Target, the hydrogenase maturation nickel metallochaperone HypA from Pseudomonadota: MHEAHLMKDFIHKIEQIAVQEKAKKVTSVRVWLGALTNMSSAHFMEHFMQSSVGTIAEGALVETVISTDFLDKNAQNIIIDSLEVDL

Starting antibody Fv, numbered sequentially along each chain: VH: QVQLQESGPGLVKPSETLSVTCTVSGGRSINNRHDYGWIRQPPGKGLEWIGSIDDDGNTYYNPSLKSRVTISVDTSKNQFSLKLSSVTAADTAVYYCARGPKPTYNENGNLLGTIFMHWGQGTLVTVSS VL: DIQMTQSPSTLSASVGDSVTITCRASQSIDDNLAWYQQKPGKAPKLLIYKAAYRYSGVPSRFSGSGSGTEFTLTISSLQPDDFATYYCQQFDTASATFGQGTKLEIK

Predicted structure:
């Protein structure tokens, strides 16, 4: 499913940043949800909670920002808006 | 990791201004903005939110305290401060500073509040003559 | 102005029990509720956010549920470390509001 691929890529990108920063834990994530993903905050949260188990992002405080710009170049994608880590 | 530390005088006289400062250190943020809150707890009582200030200087105050409260931030010192004027014995409490993510808007365009992820240890301020 | 009412105010239980604490909002707050644990002489600690999501390091025996006006925190198989005071907090508006607290005491 398209959502499963988006989530996998999103988690992978978080892990890449965490390695680059030599982080021990990801404590918060703000995610930008493209208008054409048709993904609600609750739907994203459920997938993230499941997919993050066993990763450095498990238990992070997650917030969503939902775009209404259907013409945005990232309208079909999900983007890391911000990240907080413990070193 | 993120650490918050309150500092201020332990004792304030009635009718004077209570002043507490919070110093924030540690942690690492990538493109994050934060909201900084003051919460107090009278001895043996519950938690009361006083107000918040974000990294941009926008303030939000508890309506019941708004006329007496000023919250400010000094980003160059990683500090934010609370002033509560015209204090009485009822203002005796442990004062906590806390930090969470800068609030977002809901789908109706209304501004949400903050979830307080990090808390200082608290400092007792006693109002007494 | 949103009021948050917790029940019960005090709860006595034994190690190994399961307990439920209720938080009620005076108007709908969707799922914009957090739960905190506070031990004597310590600052509150975030447990649950958005009604149901455990924050980092929170044991799985803590679970939250609810939406709208009624919310619960359930602690299964109580441990000695769980005897504390629990607060709910709404964040549906910029003016945070805490419940009055529920003290969980050892029987």

All structures and effects here were computed, and none was confirmed by experiment.

The first candidate changed heavy K to T at position 102, in CDR-H3, where the backbone hydrogen-bonded to target R30. The mutation was predicted to be harmless, and the starting design remained the reference. Threonine kept the bond, which needed no particular side chain, although heavy P101 lost contact with target E63.

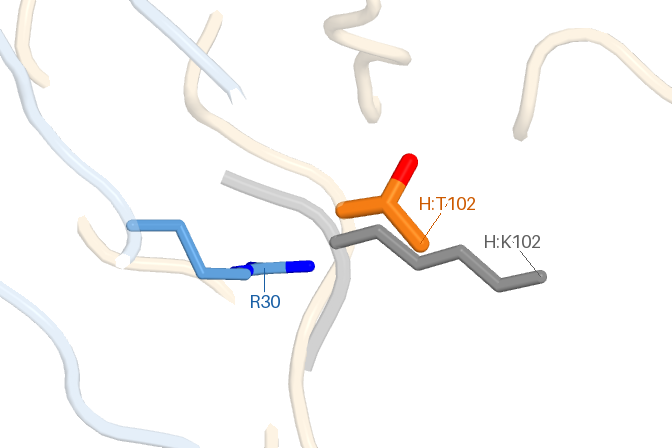
Heavy K to T at position 102 beside target R30, with the old side chain gray, the new one orange and target residues blue. The close-ups each come from a single predicted structure, whose polar contacts are dashed; the discussion ignores those that don't recur across predictions.

Heavy K to R at position 102 put a different positive side chain beside target R30. Computed binding held level, and the reference stayed. The backbone bond persisted, suggesting that the main chain did the work here.

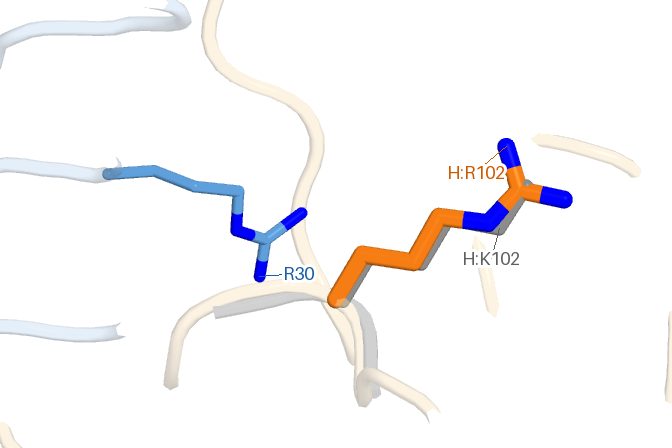
Heavy K to R at position 102, with target R30.

Three mutations came together: heavy I to V at position 30 in CDR-H1, heavy K to A at position 102, and light Y to F at position 55 in CDR-L2. The isoleucine had rested against target E21 and L83, the lysine's backbone had bonded to target R30, and the tyrosine had touched target L61. Computed binding went down. Heavy V30 kept its backbone bond to target L83 but stopped packing there, and heavy R28 lost its packing against target V85. The other mutated sites kept their contacts, making the shorter valine a plausible but unproven cause.

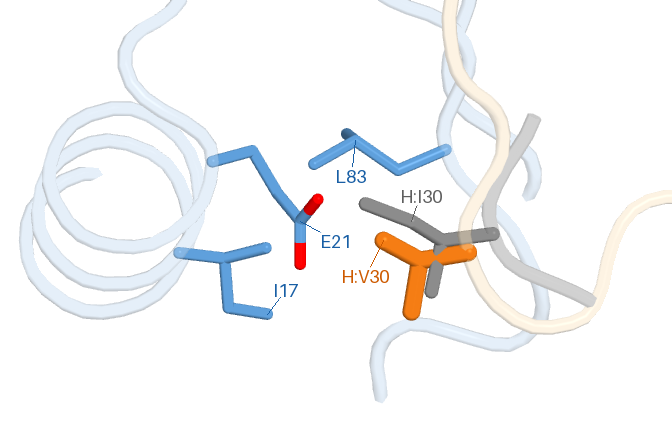
Heavy I to V at position 30, with target I17, E21 and L83.

Heavy N to Q at position 31 lengthened a CDR-H1 residue lying against target S82. This was predicted to be very harmful. No reliable bound arrangement emerged, so the new contacts were unknown; the extra methylene may have crowded the target strand.

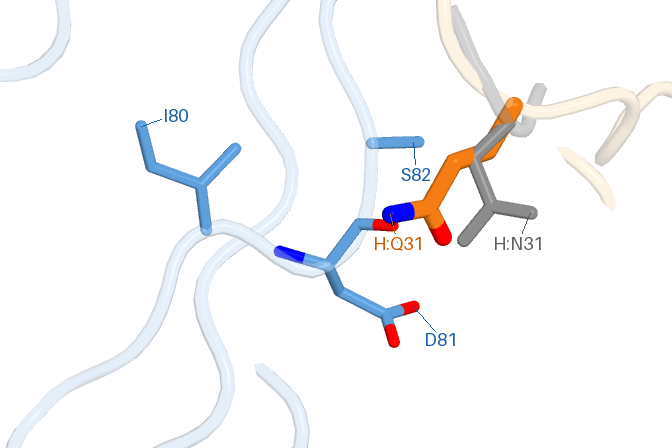
Heavy N to Q at position 31, with target I80, D81 and S82.

The next candidate combined heavy S to T at position 29, heavy P to R at position 101 and light Y to H at position 53. The serine had grazed target L83 and E84, the proline had met target E63, and the tyrosine had covered target M45 and M49 on a helix. Computed binding fell sharply, and the antibody's placement became uncertain. Losing proline's rigidity or tyrosine's broad contact with the methionines could have contributed.

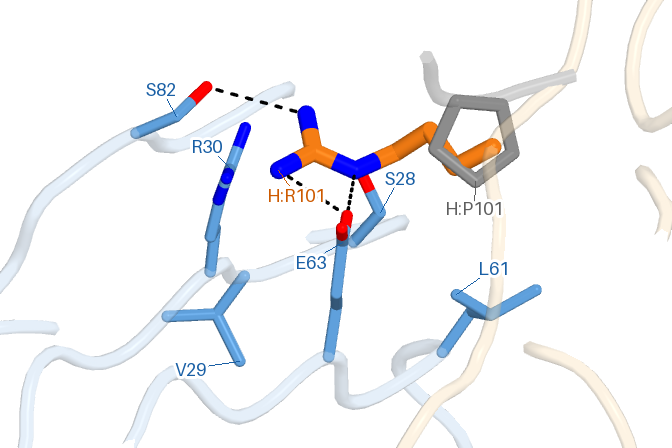
Heavy P to R at position 101, with target residues including S28, R30 and E63.

Heavy M to Y at position 117 replaced a CDR-H3 side chain nestled against target T27, S28 and L61. The predicted harm was large, with no dependable model of the complex. A rigid ring probably did not fit where flexible methionine had.

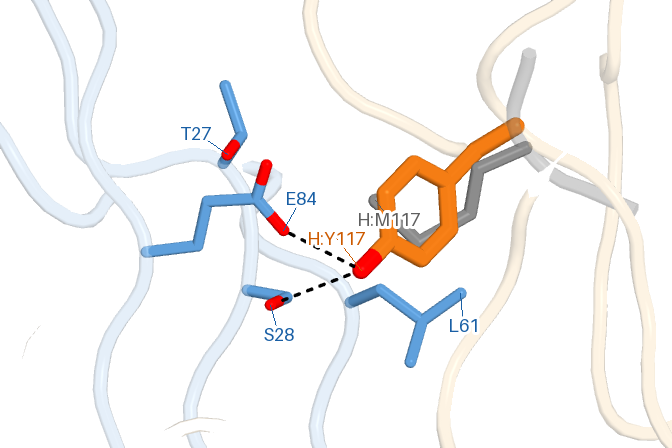
Heavy M to Y at position 117, with target T27, S28, L61 and E84.

Heavy M to Y at position 117 returned alongside heavy N to F at position 31, next to target S82, and heavy P to W at position 103, which had brushed target R30. Computed binding again went far down. The contacts could not be established, and the tyrosine alone could have accounted for the loss, leaving the other aromatics unjudged.

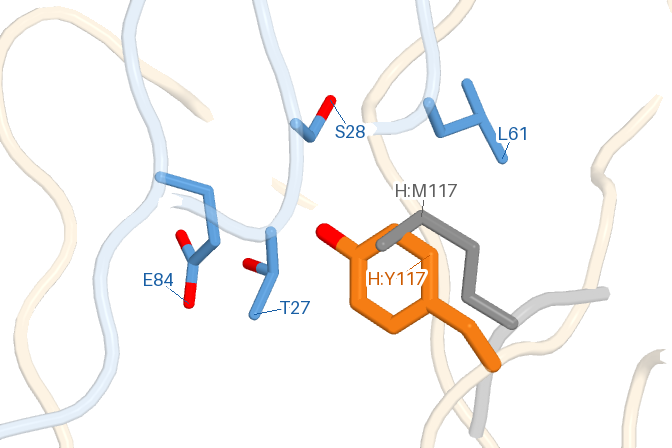
Heavy M to Y at position 117 in this combination, near target T27, S28 and L61.

Another candidate joined heavy M to Y at position 117 with heavy N to R at position 32 and heavy T to N at position 114. Heavy N32 had hydrogen-bonded to target S82 and the backbone of target L83, while heavy T114 had no lasting contact. The set was predicted to be very harmful and gave no trustworthy geometry. Arginine may have disrupted those bonds, but the tyrosine obscured its effect.

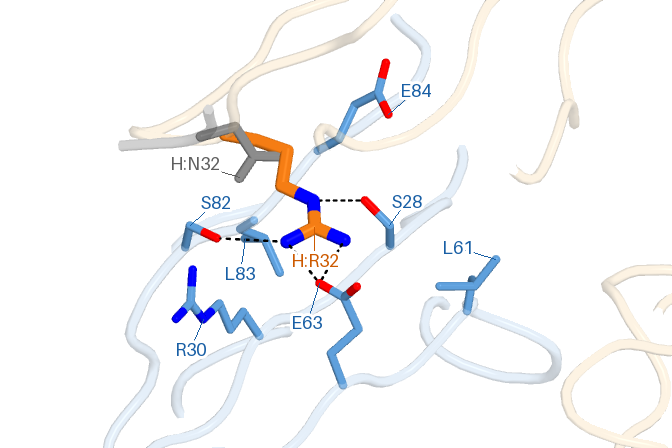
Heavy N to R at position 32, with target residues including S82, L83 and E84.

Next came heavy Y to N at position 60, K to T at position 102 and T to I at position 104. The first site, in CDR-H2, had no consistent target contact; the others met target R30. Computed binding went up, and this candidate became the reference. Heavy N60 made no stable contact, heavy T102 kept the backbone bond, and heavy I104 lay against target R30. Isoleucine may have better suited the arginine's hydrocarbon stem, but it was never tested alone, and the contact partners were unchanged.

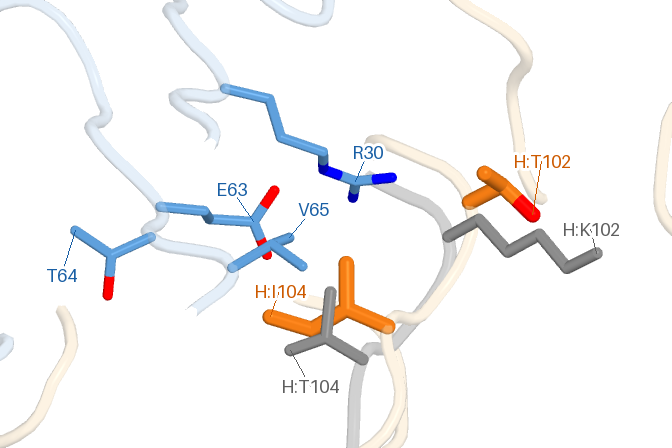
Heavy T to I at position 104 and K to T at position 102, with target R30, E63, T64 and V65.

Heavy N to G at position 31 removed the side chain touching target S82. The change was predicted to be harmless but was not kept. Glycine only skimmed target D81 and S82, while heavy H118 gained a hydrogen bond to target E84. The site seemed to tolerate shrinking better than growth.

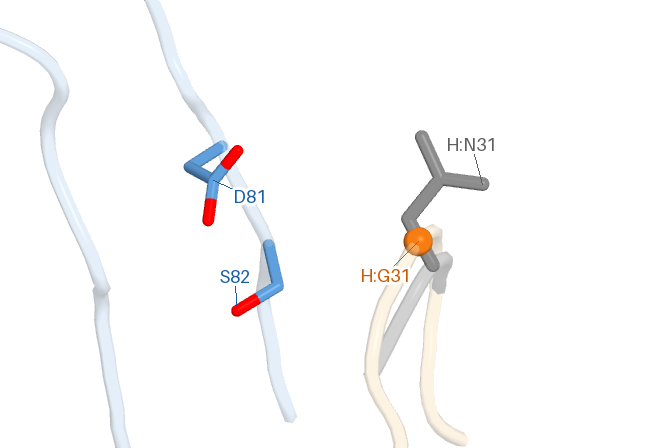
Heavy N to G at position 31, with target D81 and S82.

Light Y to V at position 49 altered a framework residue that had contacted target M45, L61 and V62 and hydrogen-bonded to the backbone of target A60 and V62. Computed binding dropped steeply, leaving the docking unresolved. Valine presumably lacked both the reach and the hydroxyl for that double role.

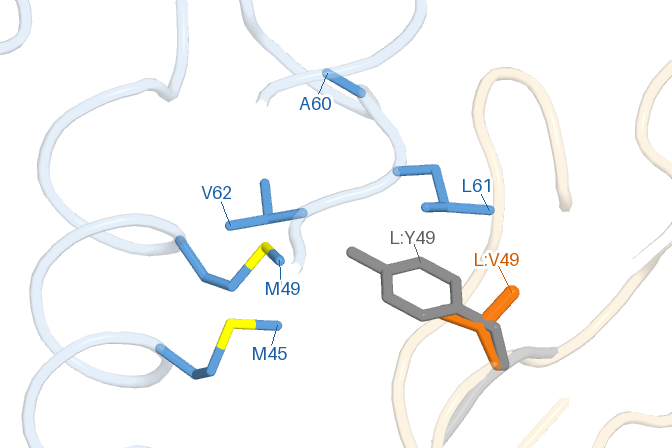
Light Y to V at position 49, overlaid on the reference pose, with target M45, M49, A60, L61 and V62.

Heavy I to N at position 30 made polar a side chain seated against target E21, L83 and V85. It was predicted to be harmful. Asparagine retained only the packing and backbone bond with target L83. Heavy S29 gained a bond to that backbone, but heavy N32 lost its packing against target S82. As with valine, reduced nonpolar coverage was a likely explanation.

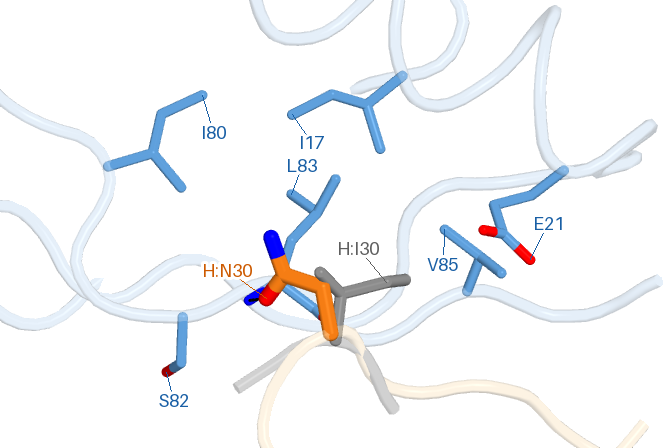
Heavy I to N at position 30, with target residues including E21, L83 and V85.

Heavy M to Y at position 117 was then tried on the current reference, where methionine still touched target T27, S28 and L61. Computed binding went far down without a credible bound position, again suggesting too little room for the ring.

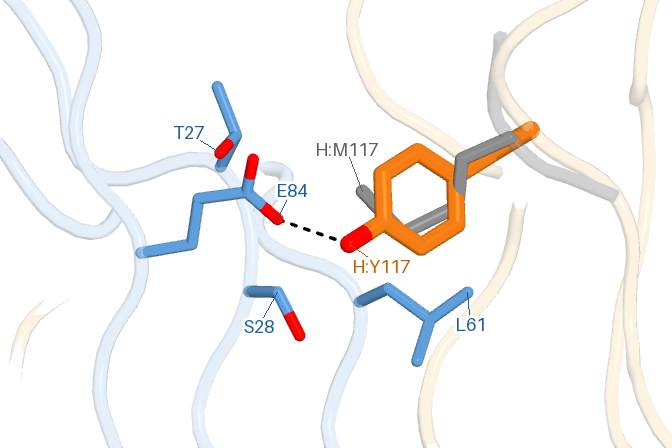
Heavy M to Y at position 117, beside target T27, S28, L61 and E84.

The following candidate carried heavy G to A at position 27, T to I at position 102 and I to F at position 104. The glycine had grazed target V85, and the other two had engaged target R30. Together they were predicted to be very harmful. Heavy I102 touched target R30 without the backbone bond, heavy F104 moved to target E63, and heavy M117 left target T27 and S28. Heavy A27 brushed target E84. CDR-H3 appeared to have shifted, and new contacts, such as heavy Y105 with target V65, did not compensate. No single mutation could be blamed.

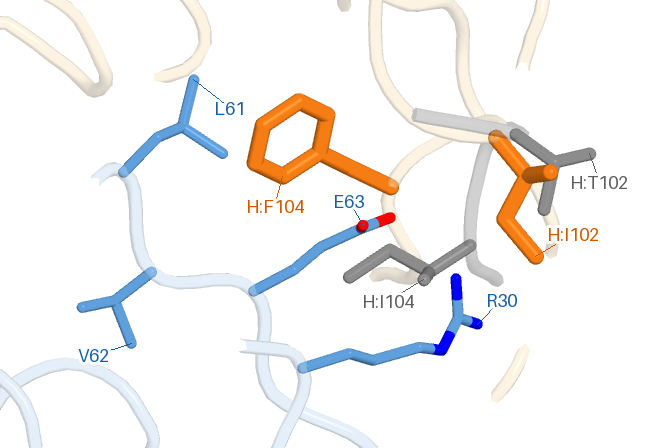
Heavy I to F at position 104 and T to I at position 102, with the reference overlaid on the new pose near target R30, L61, V62 and E63.

Heavy M to Q at position 117 placed an amide where methionine had met target T27, S28 and L61. This was predicted to be helpful, and the candidate became the reference. Glutamine hydrogen-bonded to target S28 and the backbone of target T27 while still touching target L61. Heavy P101 also reached target L61, and heavy H118 bonded to target E84. Slim and flexible like methionine, glutamine probably satisfied polar groups without tyrosine's bulk.

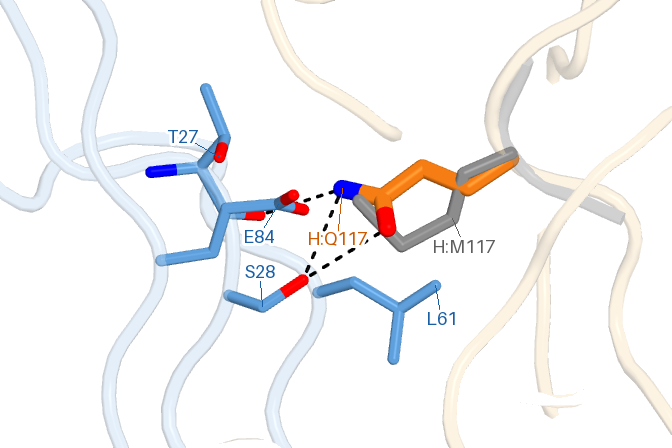
Heavy M to Q at position 117, with target T27, S28, L61 and E84.

Light S to A at position 56 took the hydroxyl from a CDR-L2 residue that lay against target G59 and bonded to it backbone to backbone. Computed binding was essentially unchanged, so the reference stood. Both contacts survived, suggesting that the hydroxyl was dispensable, though heavy H118 lost its bond to target E84.

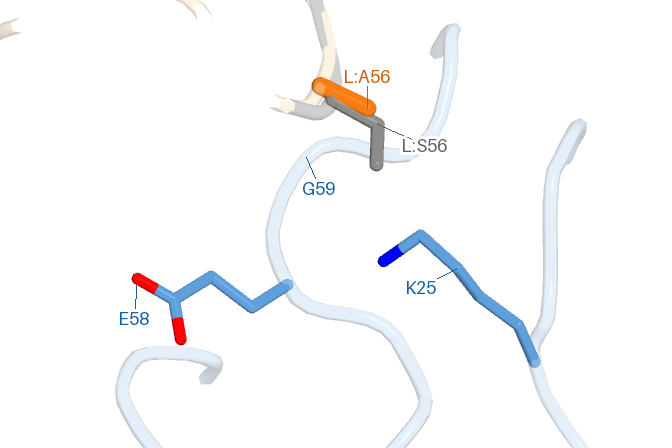
Light S to A at position 56, with target K25, E58 and G59.

Heavy P to R at position 101, now alone, replaced the ring resting on target L61 and E63. Computed binding went down. Arginine bonded to target S28 and S82 but brought its positive charge close to target R30. Hydrogen bonds from heavy N31, Q117 and H118 to target D81, S28 and E84, respectively, disappeared. Repulsion and displaced bonds probably outweighed the gains.

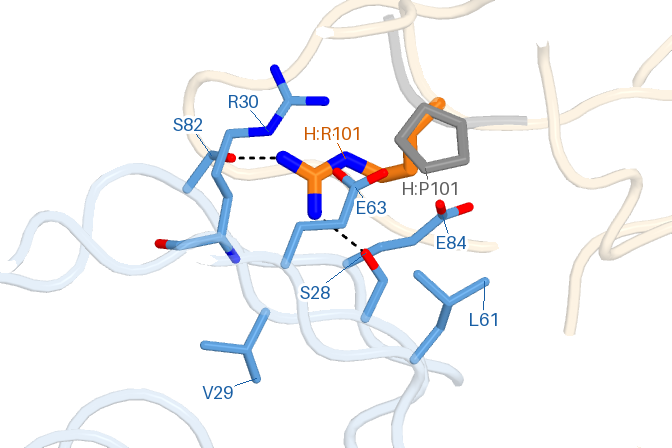
Heavy P to R at position 101, with target residues including S28, R30 and S82.

The best design carried four heavy mutations: Y to N at position 60, K to T at position 102, T to I at position 104 and M to Q at position 117. Its computed binding was far above that of the start, and its interface was confidently modelled.

Final sequence: VH: QVQLQESGPGLVKPSETLSVTCTVSGGRSINNRHDYGWIRQPPGKGLEWIGSIDDDGNTNYNPSLKSRVTISVDTSKNQFSLKLSSVTAADTAVYYCARGPTPIYNENGNLLGTIFQHWGQGTLVTVSS VL: DIQMTQSPSTLSASVGDSVTITCRASQSIDDNLAWYQQKPGKAPKLLIYKAAYRYSGVPSRFSGSGSGTEFTLTISSLQPDDFATYYCQQFDTASATFGQGTKLEIK

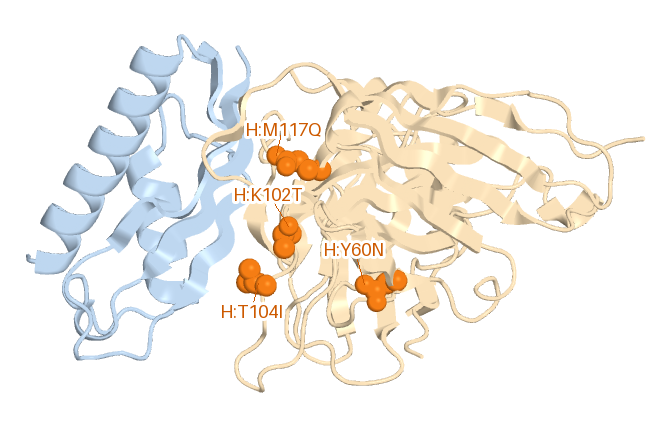
The whole final complex, with the target pale blue, the binder pale orange and side chains differing from the start as orange spheres.

Overall, the predictions favored a binder that paired its backbone with target L83 and V85 through heavy I30 and R28, supported by salt bridges from heavy R28 and R99 to target E21 and E84 and a hydrogen bond from heavy N32 to target S82. On the heavy chain, they favored an isoleucine-sized nonpolar residue at 30, a small residue at 31, proline over arginine at 101 and a slender hydrogen-bonding side chain at 117. Heavy 102 accepted lysine, arginine or threonine with its backbone bond to target R30 intact, and isoleucine at heavy 104 was compatible with that same target residue. Light Y49, Y53 and Y55 covered the nonpolar patch of target M45, M49 and L61. The predictions argued against a bulky ring at heavy 117, a longer side chain at heavy 31, positive charge at heavy 101 near target R30, and trading light Y49 for a small aliphatic residue.